The target is prephenate dehydrogenase from Gammaproteobacteria.

Target sequence: MNDTQRQTVLAHLRDSLKAAYQQALDADTRLDALASENLAQFESVLKTGSGFTVEAVRFKPYVEELGQDLVALEASEAFAADLEPLARKLALLLQTLARFKATA

Starting nanobody, numbered sequentially along the chain: QLQLVETGGGLVKPGGSLRLSCVVSGFSVSKYEMAWVRQAPGKELEWVSSILSRINATYYEDSVKGRFTISTDNAKNTLYLQMSSLKPEDTAVYYCARVEDDYDDPYGYKVHWGQGTQVTVSS

Predicted structure:
């Protein structure tokens, strides 16, 4: 992958993370409202095996982890190898956010 | 140790503009989520805008979208809020805040506050 291709991929990932940040903050506001009505909501928003290091009952920590992953990818000597897990985690987060918005 | 110092507040007429600044010491604005939070007289705290500088991601509360712009200058370790088309309902004390997750409280955040700066929008 040449440098132009890498920068294009990074730009797309950054744009997706900007959208995820906005969606996560909206979703977390909704989770706070639901928690005031339901005392049993202490489950992580992503299941074990998601590929994320963080386990949280809010969405924003997952966006922050991906932000750190993106910075690391920008400096990576193994771009393709580091890209694959980041892209998978981001897709899962965006899918989960979309499902939450549709059902909450 | 940690200091967040807000400036730039004042009295402005409706439709006017102000730029709030928050000079930060003790940590880098580029490493933390930063926010502007406001409190109008007799009202609860309201999250106005936030920024995650690592990826330049921003968030705006609906009533300020298109009118307010959050930004950082990492070289000056400073957070900004550019406010335009100001309305009387924007009257509040505006606080600069550093936000991080509190792993010991799954529904909580650790928030470090500045002292606040008064913005008054009045004829």
């Amino acid at each position: 992958m040449n440098d132009t291709q890498r920068q294009t991929v990074l730009a797309h990932l950054r744009d997706s993370l900007k959208a995820a940040y906005q969606q996560a903050l909206d979703a977390d506001t909704r989770l706070d409202a639901l928690a005031s009505e339901n005392l049993a909501q202490f489950e992580s928003v992503l299941k074990t095996g998601s590929g994320f290091t963080v386990e949280a009952v809010r969405f924003k920590p997952y966006v922050e982890e991906l932000g750190q992953d993106l910075v690391a990818l920008e400096a990576s000597e193994a771009f393709a190898a580091d890209l694959e897990p980041l892209a998978r985690k981001l897709a899962l987060l965006l899918q989960t956010l979309a499902r939450f918005k549709a059902t909450a | 140790q940690l200091q967040l110092v807000e400036t730039g507040g004042g009295l402005v007429k409706p439709g006017g503009s102000l730029r709030l600044s928050c000079v930060v010491s003790g940590f880098s604005v580029s490493k933390y989520e930063m926010a502007w939070v406001r409190q109008a007289p007799g009202k609860e705290l309201e999250w106005v805008s936030s920024i995650l500088s690592r990826i330049n991601a921003t968030y705006y509360e609906d009533s300020v979208k298109g009118r307010f712009t959050i930004s950082t200058d990492n070289a000056k370790n400073t957070l900004y809020l550019q406010m335009s088309s100001l309305k009387p309902e924007d009257t509040a004390v505006y606080y600069c805040a550093r936000v991080e997750d509190d792993y010991d409280d799954p529904y909580g955040y650790k928030v470090h506050w500045g002292q606040g700066t008064q913005v008054t929008v009045s004829s």

All structures and binding effects described here are computed rather than measured.

## Trial 1: Y59W

Y59W replaces Tyr59 in CDR2, which rests on target Tyr21 and Leu25 and hydrogen-bonds to Asp26. Benchmarked against the starting design, the variant ranks far lower for predicted binding. It has no reliable bound pose. Tryptophan is bulkier and lacks the hydroxyl, so it probably cannot reproduce tyrosine's fit against this helix.

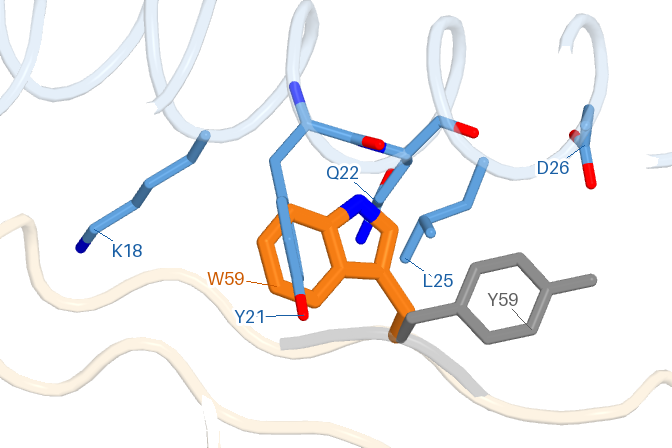
Y59W laid onto the earlier pose near target Tyr21, Leu25 and Asp26, with the old side chain gray, the new one orange and target residues blue. In every panel, a dashed line is a polar contact in that particular model; the text goes by what most predictions agree on, which may be fewer bonds.

## Trial 2: Y109Q

Y109Q changes the CDR3 tyrosine that lies against target Arg58 and hydrogen-bonds to it. With glutamine in place, the nanobody is expected to bind far worse, and its placement becomes uncertain. Glutamine can still form hydrogen bonds, which suggests that the ring's broad packing surface matters in this design.

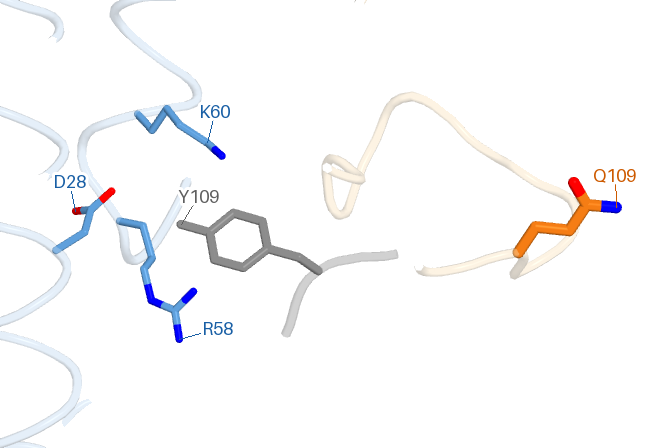
Y109Q overlaid on the earlier pose, with target Asp28, Arg58 and Lys60.

## Trial 3: E33D and Y59D

Glu33 in CDR1 hydrogen-bonds to target Tyr21 and forms a salt bridge with Lys60, while binder Tyr59 bonds to target Asp26. Swapping in aspartate at both positions leaves a far weaker predicted binder, with no dependable pose. Asp33 may fall short of its partners, and Asp59 may repel target Asp26, but the effects cannot be separated.

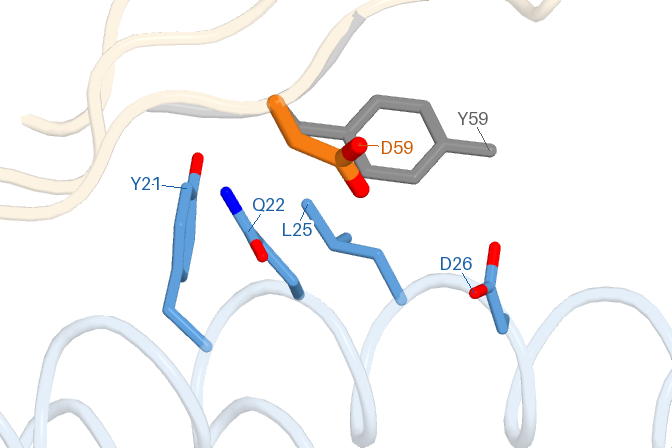
Y59D overlaid on the earlier pose, with target Tyr21, Leu25 and Asp26.

## Trial 4: N56D

N56D puts a negative charge on a CDR2 position that only grazes target Lys18. The computed verdict is beneficial, and the mutation is carried forward. Aspartate touches the lysine just as lightly, so the contacts do not explain the gain. Attraction between opposite charges, which needs no tight packing, is a plausible cause.

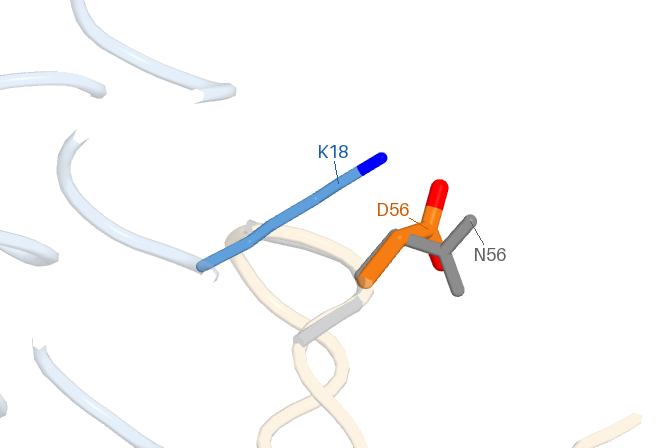
N56D beside target Lys18.

## Trial 5: P106T and Y107D

In CDR3, Pro106 sits on target Val57 and Tyr107 on target Ala35, and both make backbone hydrogen bonds to target Arg58. Against the best design so far, the double mutant ranks lower for predicted binding. Thr106 keeps the valine contact and binder Tyr109 gains target Lys60, but Asp107 has no stable partner and both bonds disappear. Those losses probably outweigh the gain.

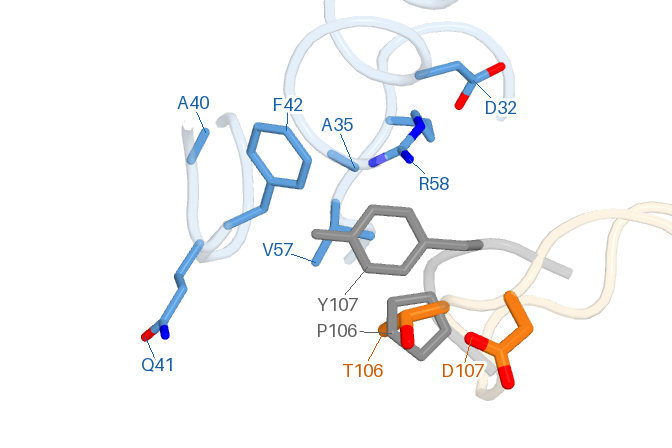
P106T and Y107D near target Ala35, Val57 and Arg58.

## Trial 6: A57G and P106E

Ala57 in CDR2 nestles against target Lys18 and Tyr21, while binder Pro106 meets target Val57 and Arg58. With both mutations in place, binding is predicted to worsen. The new residues only brush the target. Some packing appears elsewhere, but hydrogen bonds to target Gln22, Asp26 and Arg58 are lost. Both mutations add backbone freedom, which may loosen the loops.

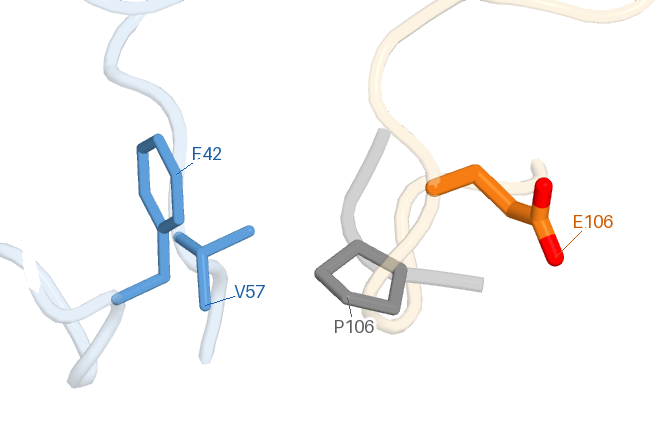
P106E near target Phe42 and Val57.

## Trial 7: I55T and G108E

Ile55 in CDR2 contacts target Leu17 and Gly67, and Gly108 in CDR3 skims target Arg58. Swapping in threonine and glutamate is expected to weaken binding greatly. No trustworthy pose emerges. A hydroxyl may suit the nonpolar patch poorly, or CDR3 may need glycine's flexibility.

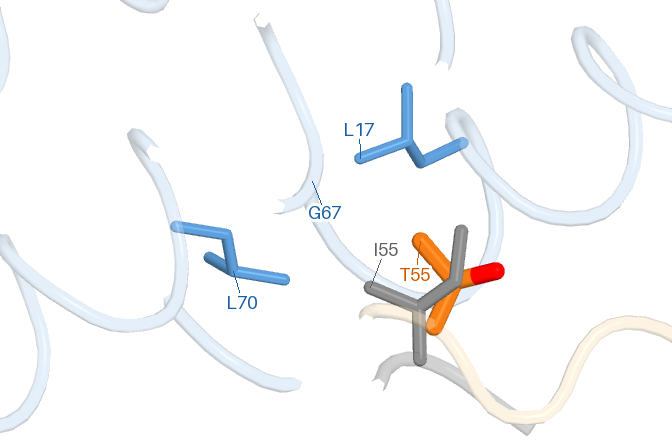
I55T overlaid on the earlier pose, with target Leu17, Gly67 and Leu70.

## Trial 8: Y103V and G108W

Both mutations fall in CDR3, where Tyr103 has no lasting target contact and Gly108 lightly touches target Arg58. The pair is predicted to be detrimental. Val103 reaches target Ala56 and Pro61, but Trp108 finds no partner, and binder Pro106 and Tyr107 lose contacts with target Val57, Ala35 and Arg58. The loop seems to rearrange at a net cost.

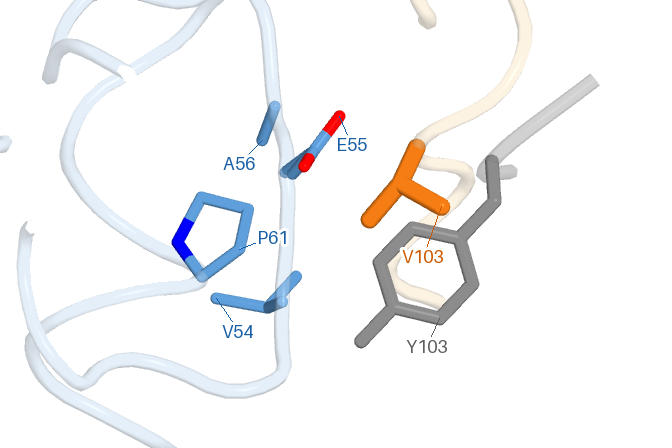
Y103V near target Val54, Ala56 and Pro61.

## Trial 9: E33I and S50R

Glu33 in CDR1 and Ser50 in CDR2 both hydrogen-bond to target Tyr21, and the glutamate also pairs with target Lys60. Compared with the best design so far, this variant ranks far lower for predicted binding and cannot be placed reliably. Isoleucine's side chain cannot form hydrogen bonds, and arginine probably crowds the space that serine occupies.

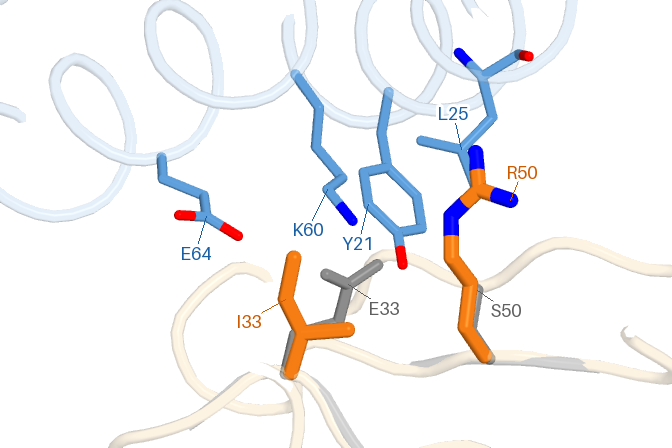
E33I and S50R overlaid on the earlier pose, with target Tyr21, Lys60 and Glu64.

## Trial 10: D56F, Y59S and Y103G

Binder Asp56 grazes target Lys18, binder Tyr59 engages target Leu25 and Asp26, and Tyr103 in CDR3 has no steady partner. With all three replaced, the nanobody is expected to bind far worse. Phe56 stays marginal and Gly103 stays unengaged. Ser59 bonds to target Gln22, while binder Thr58 loses its bond to that residue. Losing the Tyr59 contacts is a likely contributor, as is losing the charge at 56.

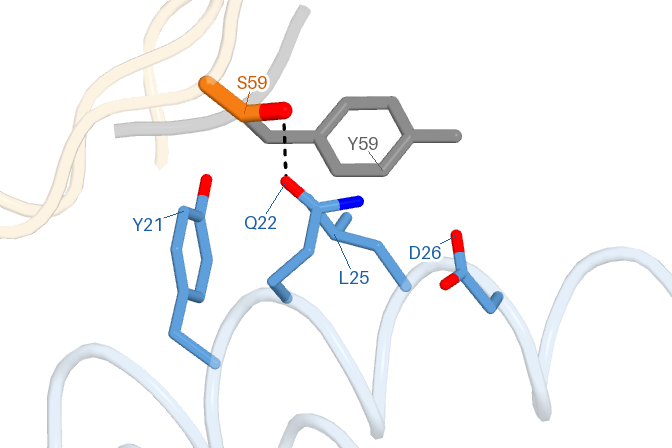
Y59S near target Tyr21, Gln22, Leu25 and Asp26.

## Trial 11: Y107R and Y109K

These two CDR3 tyrosines both hydrogen-bond to target Arg58, and Tyr107 also leans on target Ala35. Swapping in arginine and lysine gives a stronger predicted binder, and both mutations are carried forward.

Arg107 keeps the alanine contact, while Lys109 sits near the like charge of target Lys60, hardly an obvious advantage. The gain may be indirect: binder Tyr103 now lies against target Ala56 and Pro61 and forms a backbone-to-backbone hydrogen bond with Val57. Neither mutation can be credited alone.

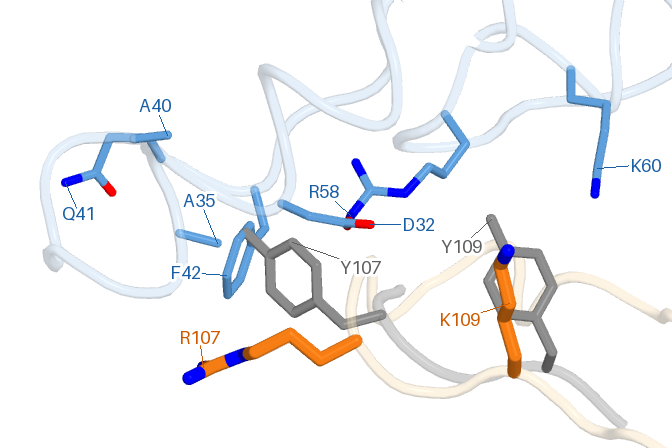
Y107R and Y109K near target Asp32, Ala35, Arg58 and Lys60.

## Trial 12: A57N, D101S and D104N

Binder Ala57 fits against target Lys18 and Tyr21. In CDR3, Asp101 forms a salt bridge with target Lys60 and touches Pro61, while Asp104 skims target Val57. The computed verdict on the three mutations is strongly detrimental, with no credible pose. Asparagine may be too large for the alanine's niche, though removing two negative charges could also matter.

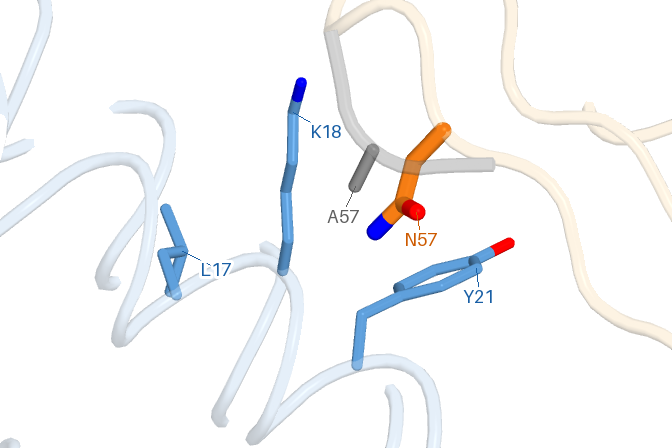
A57N near target Leu17, Lys18 and Tyr21.

## Trial 13: D101N, D105S and K109Y

In CDR3, Asp101 pairs with target Lys60 but also sits near the negative Glu64. Binder Asp105 brushes target Val57, and binder Lys109 lies close to target Lys60. Benchmarked against the best design so far, the variant ranks higher for predicted binding, and all three mutations are kept.

Asn101 hydrogen-bonds to the backbone of target Pro61 and rests against Pro61 and Glu64. The restored Tyr109 covers target Lys60 and Pro61, and Ser105 makes no steady contact. Binder Arg54 gains a salt bridge with target Glu64, although binder Thr58 and Tyr103 lose backbone bonds. Relief of two like-charge pairings plausibly helps, but no mutation is isolated.

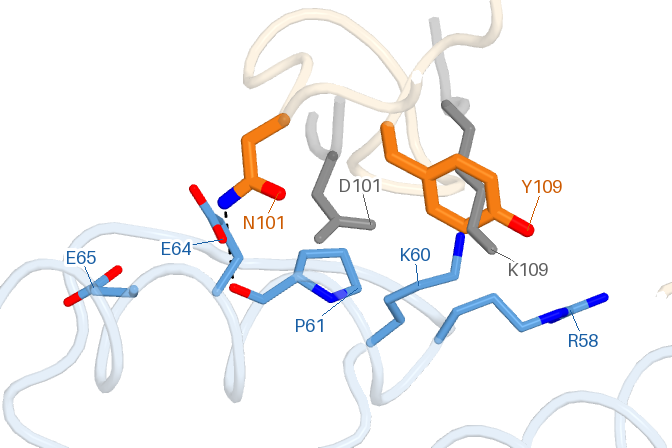
D101N and K109Y near target Lys60, Pro61 and Glu64, with the old binder laid onto the new pose.

## Trial 14: L52R and R107M

Leu52 in CDR2 lies against target Tyr21 and Glu64. Arg107 in CDR3 now forms a salt bridge with target Asp32 and touches Arg58. With both mutations in place, predicted binding is far worse and the pose is unresolved. Arginine may disrupt the leucine's close packing, and methionine cannot keep the salt bridge.

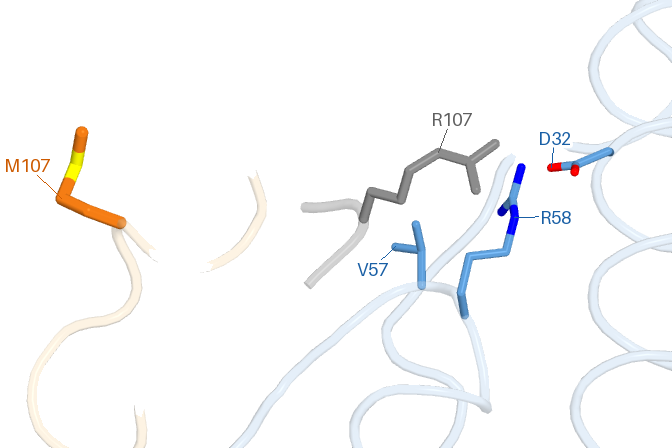
R107M overlaid on the earlier pose, with target Asp32, Val57 and Arg58.

## Trial 15: L52K, I55L and P106Q

Binder Leu52 meets target Tyr21 and Glu64, and binder Ile55 meets target Leu17 and Gly67. Pro106 in CDR3 holds target Val57 through packing and a backbone bond. Swapping in the three mutations leaves a far weaker predicted binder with no reliable placement. A charge in the leucine's packed site and a less rigid CDR3 are both possible causes, as is the altered shape at 55.

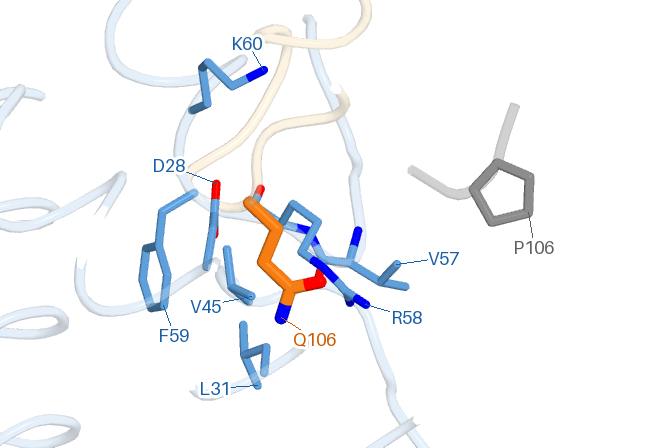
P106Q overlaid on the earlier pose, with target Val57, Arg58 and Phe59.

## Trial 16: E33R, S50L and D56E

Binder Glu33 and Ser50 supply hydrogen bonds to target Tyr21, and binder Asp56 lies just within reach of target Lys18. The combination is predicted to be severely detrimental and gives no convincing pose. D56E preserves charge, so suspicion falls more on the others: leucine removes a hydroxyl, and arginine brings positive charge toward target Lys60.

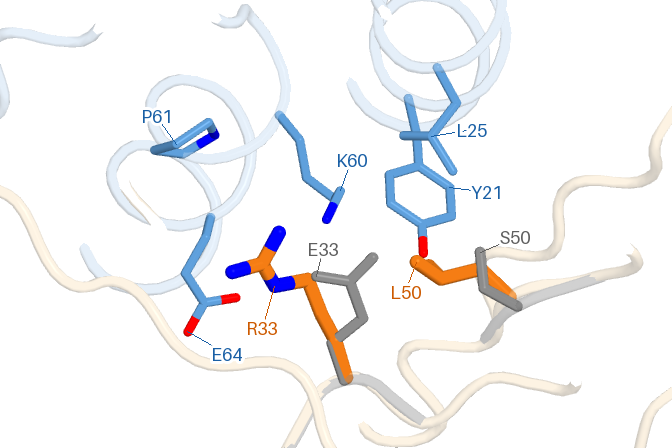
E33R and S50L overlaid on the earlier pose, with target Tyr21, Lys60 and Glu64.

## Trial 17: E33D, I55L and G108I

Binder Glu33 contacts target Tyr21 and Lys60, and binder Ile55 contacts target Leu17 and Gly67. Gly108 in CDR3 now grazes target Ala56 and Pro61. Against the best design so far, the variant ranks far lower for predicted binding, and its pose is uncertain. The first two mutations keep their chemical class, so exact reach and branching may matter, or the added bulk at 108 may be responsible.

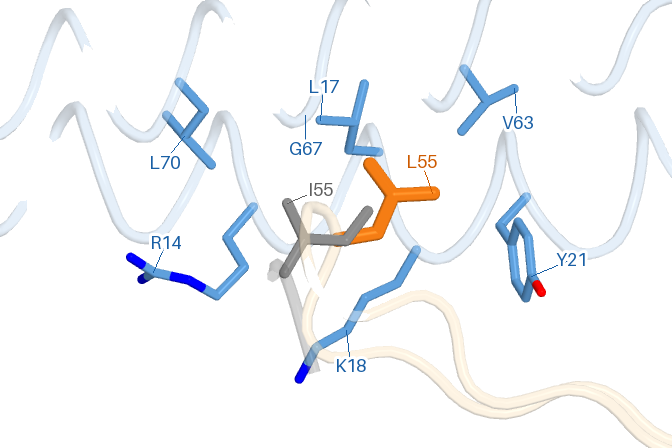
I55L overlaid on the earlier pose, with target Leu17, Tyr21, Gly67 and Leu70.

## Trial 18: E33S and R107Y

Binder Glu33 bonds to target Tyr21, and binder Arg107 pairs with target Asp32. With serine and tyrosine in their places, the nanobody is expected to bind far worse and has no settled pose. Serine is probably too short to replace glutamate. Tyrosine at 107 is compatible with earlier designs, but here it forfeits a salt bridge.

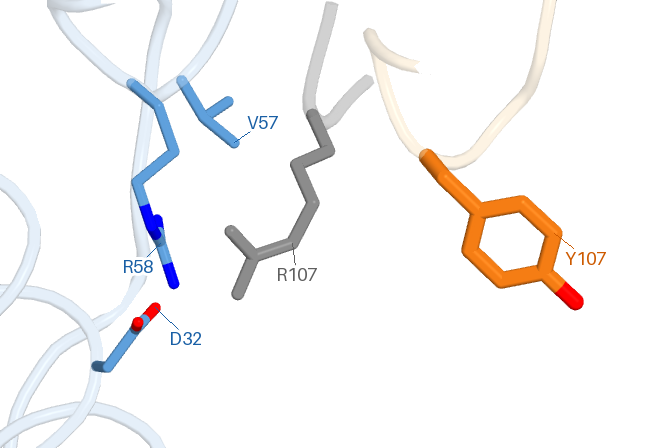
R107Y overlaid on the earlier pose, with target Asp32, Val57 and Arg58.

## Trial 19: R54K, I55V and N101D

Arg54 in CDR2 pairs with target Glu64 and stretches across Gly67, Gln68 and Val71. Neighboring Ile55 touches target Leu17 and Gly67, and binder Asn101 bonds to target Pro61. Swapping in the three mutations gives a weaker predicted binder.

Lys54 keeps the salt bridge but loses target Gln68 and Val71, while Val55 touches target Leu17 and Leu70. Asp101 loses the proline contact and only brushes target Glu64. Reduced packing and renewed repulsion may both contribute.

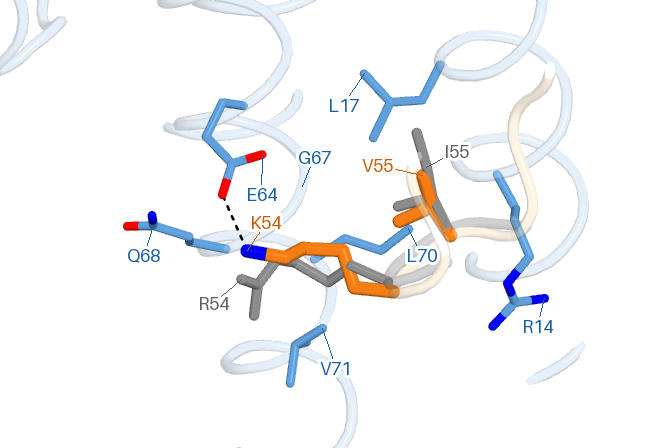
R54K and I55V near target Leu17, Glu64, Gln68, Leu70 and Val71.

## The best design and what the target wants

The trial 13 design is the best overall, ranking far above the start for predicted binding, and its interface is modelled with confidence. It carries N56D, D101N, D105S and Y107R.

Final sequence: QLQLVETGGGLVKPGGSLRLSCVVSGFSVSKYEMAWVRQAPGKELEWVSSILSRIDATYYEDSVKGRFTISTDNAKNTLYLQMSSLKPEDTAVYYCARVENDYDSPRGYKVHWGQGTQVTVSS

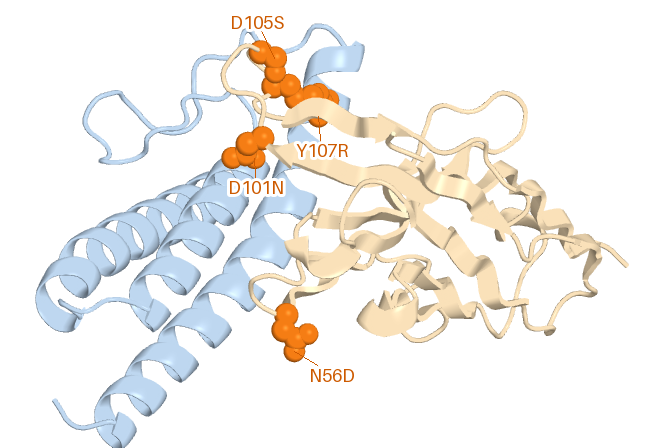
The final complex, with the target pale blue, the binder pale orange and side chains that differ from the start as orange spheres.

The predictions favor a binder that surrounds target Tyr21, with hydrogen bonds from binder Glu33 and Ser50 and packing from Leu52, a small Ala57 and Tyr59. Even tryptophan substitutes poorly at 59. Elsewhere in CDR2, they favor nonpolar Ile55 against target Leu17, a long, positive Arg54 beside target Glu64, and aspartate at 56 near target Lys18.

In CDR3, they favor neutral, polar Asn101 and aromatic Tyr109 around target Pro61, Pro106 against target Val57, and Arg107 paired with target Asp32. Lysine at 109 also appears in an improved design, so that position's needs seem to depend on the rest of the loop.

The predictions argue against replacing Glu33, enlarging Ser50 or Gly108, and putting positive charge at binder position 52. Only positions 56, 59 and 109 are tested singly, so the other preferences are inferences from combined mutations and modelled contacts.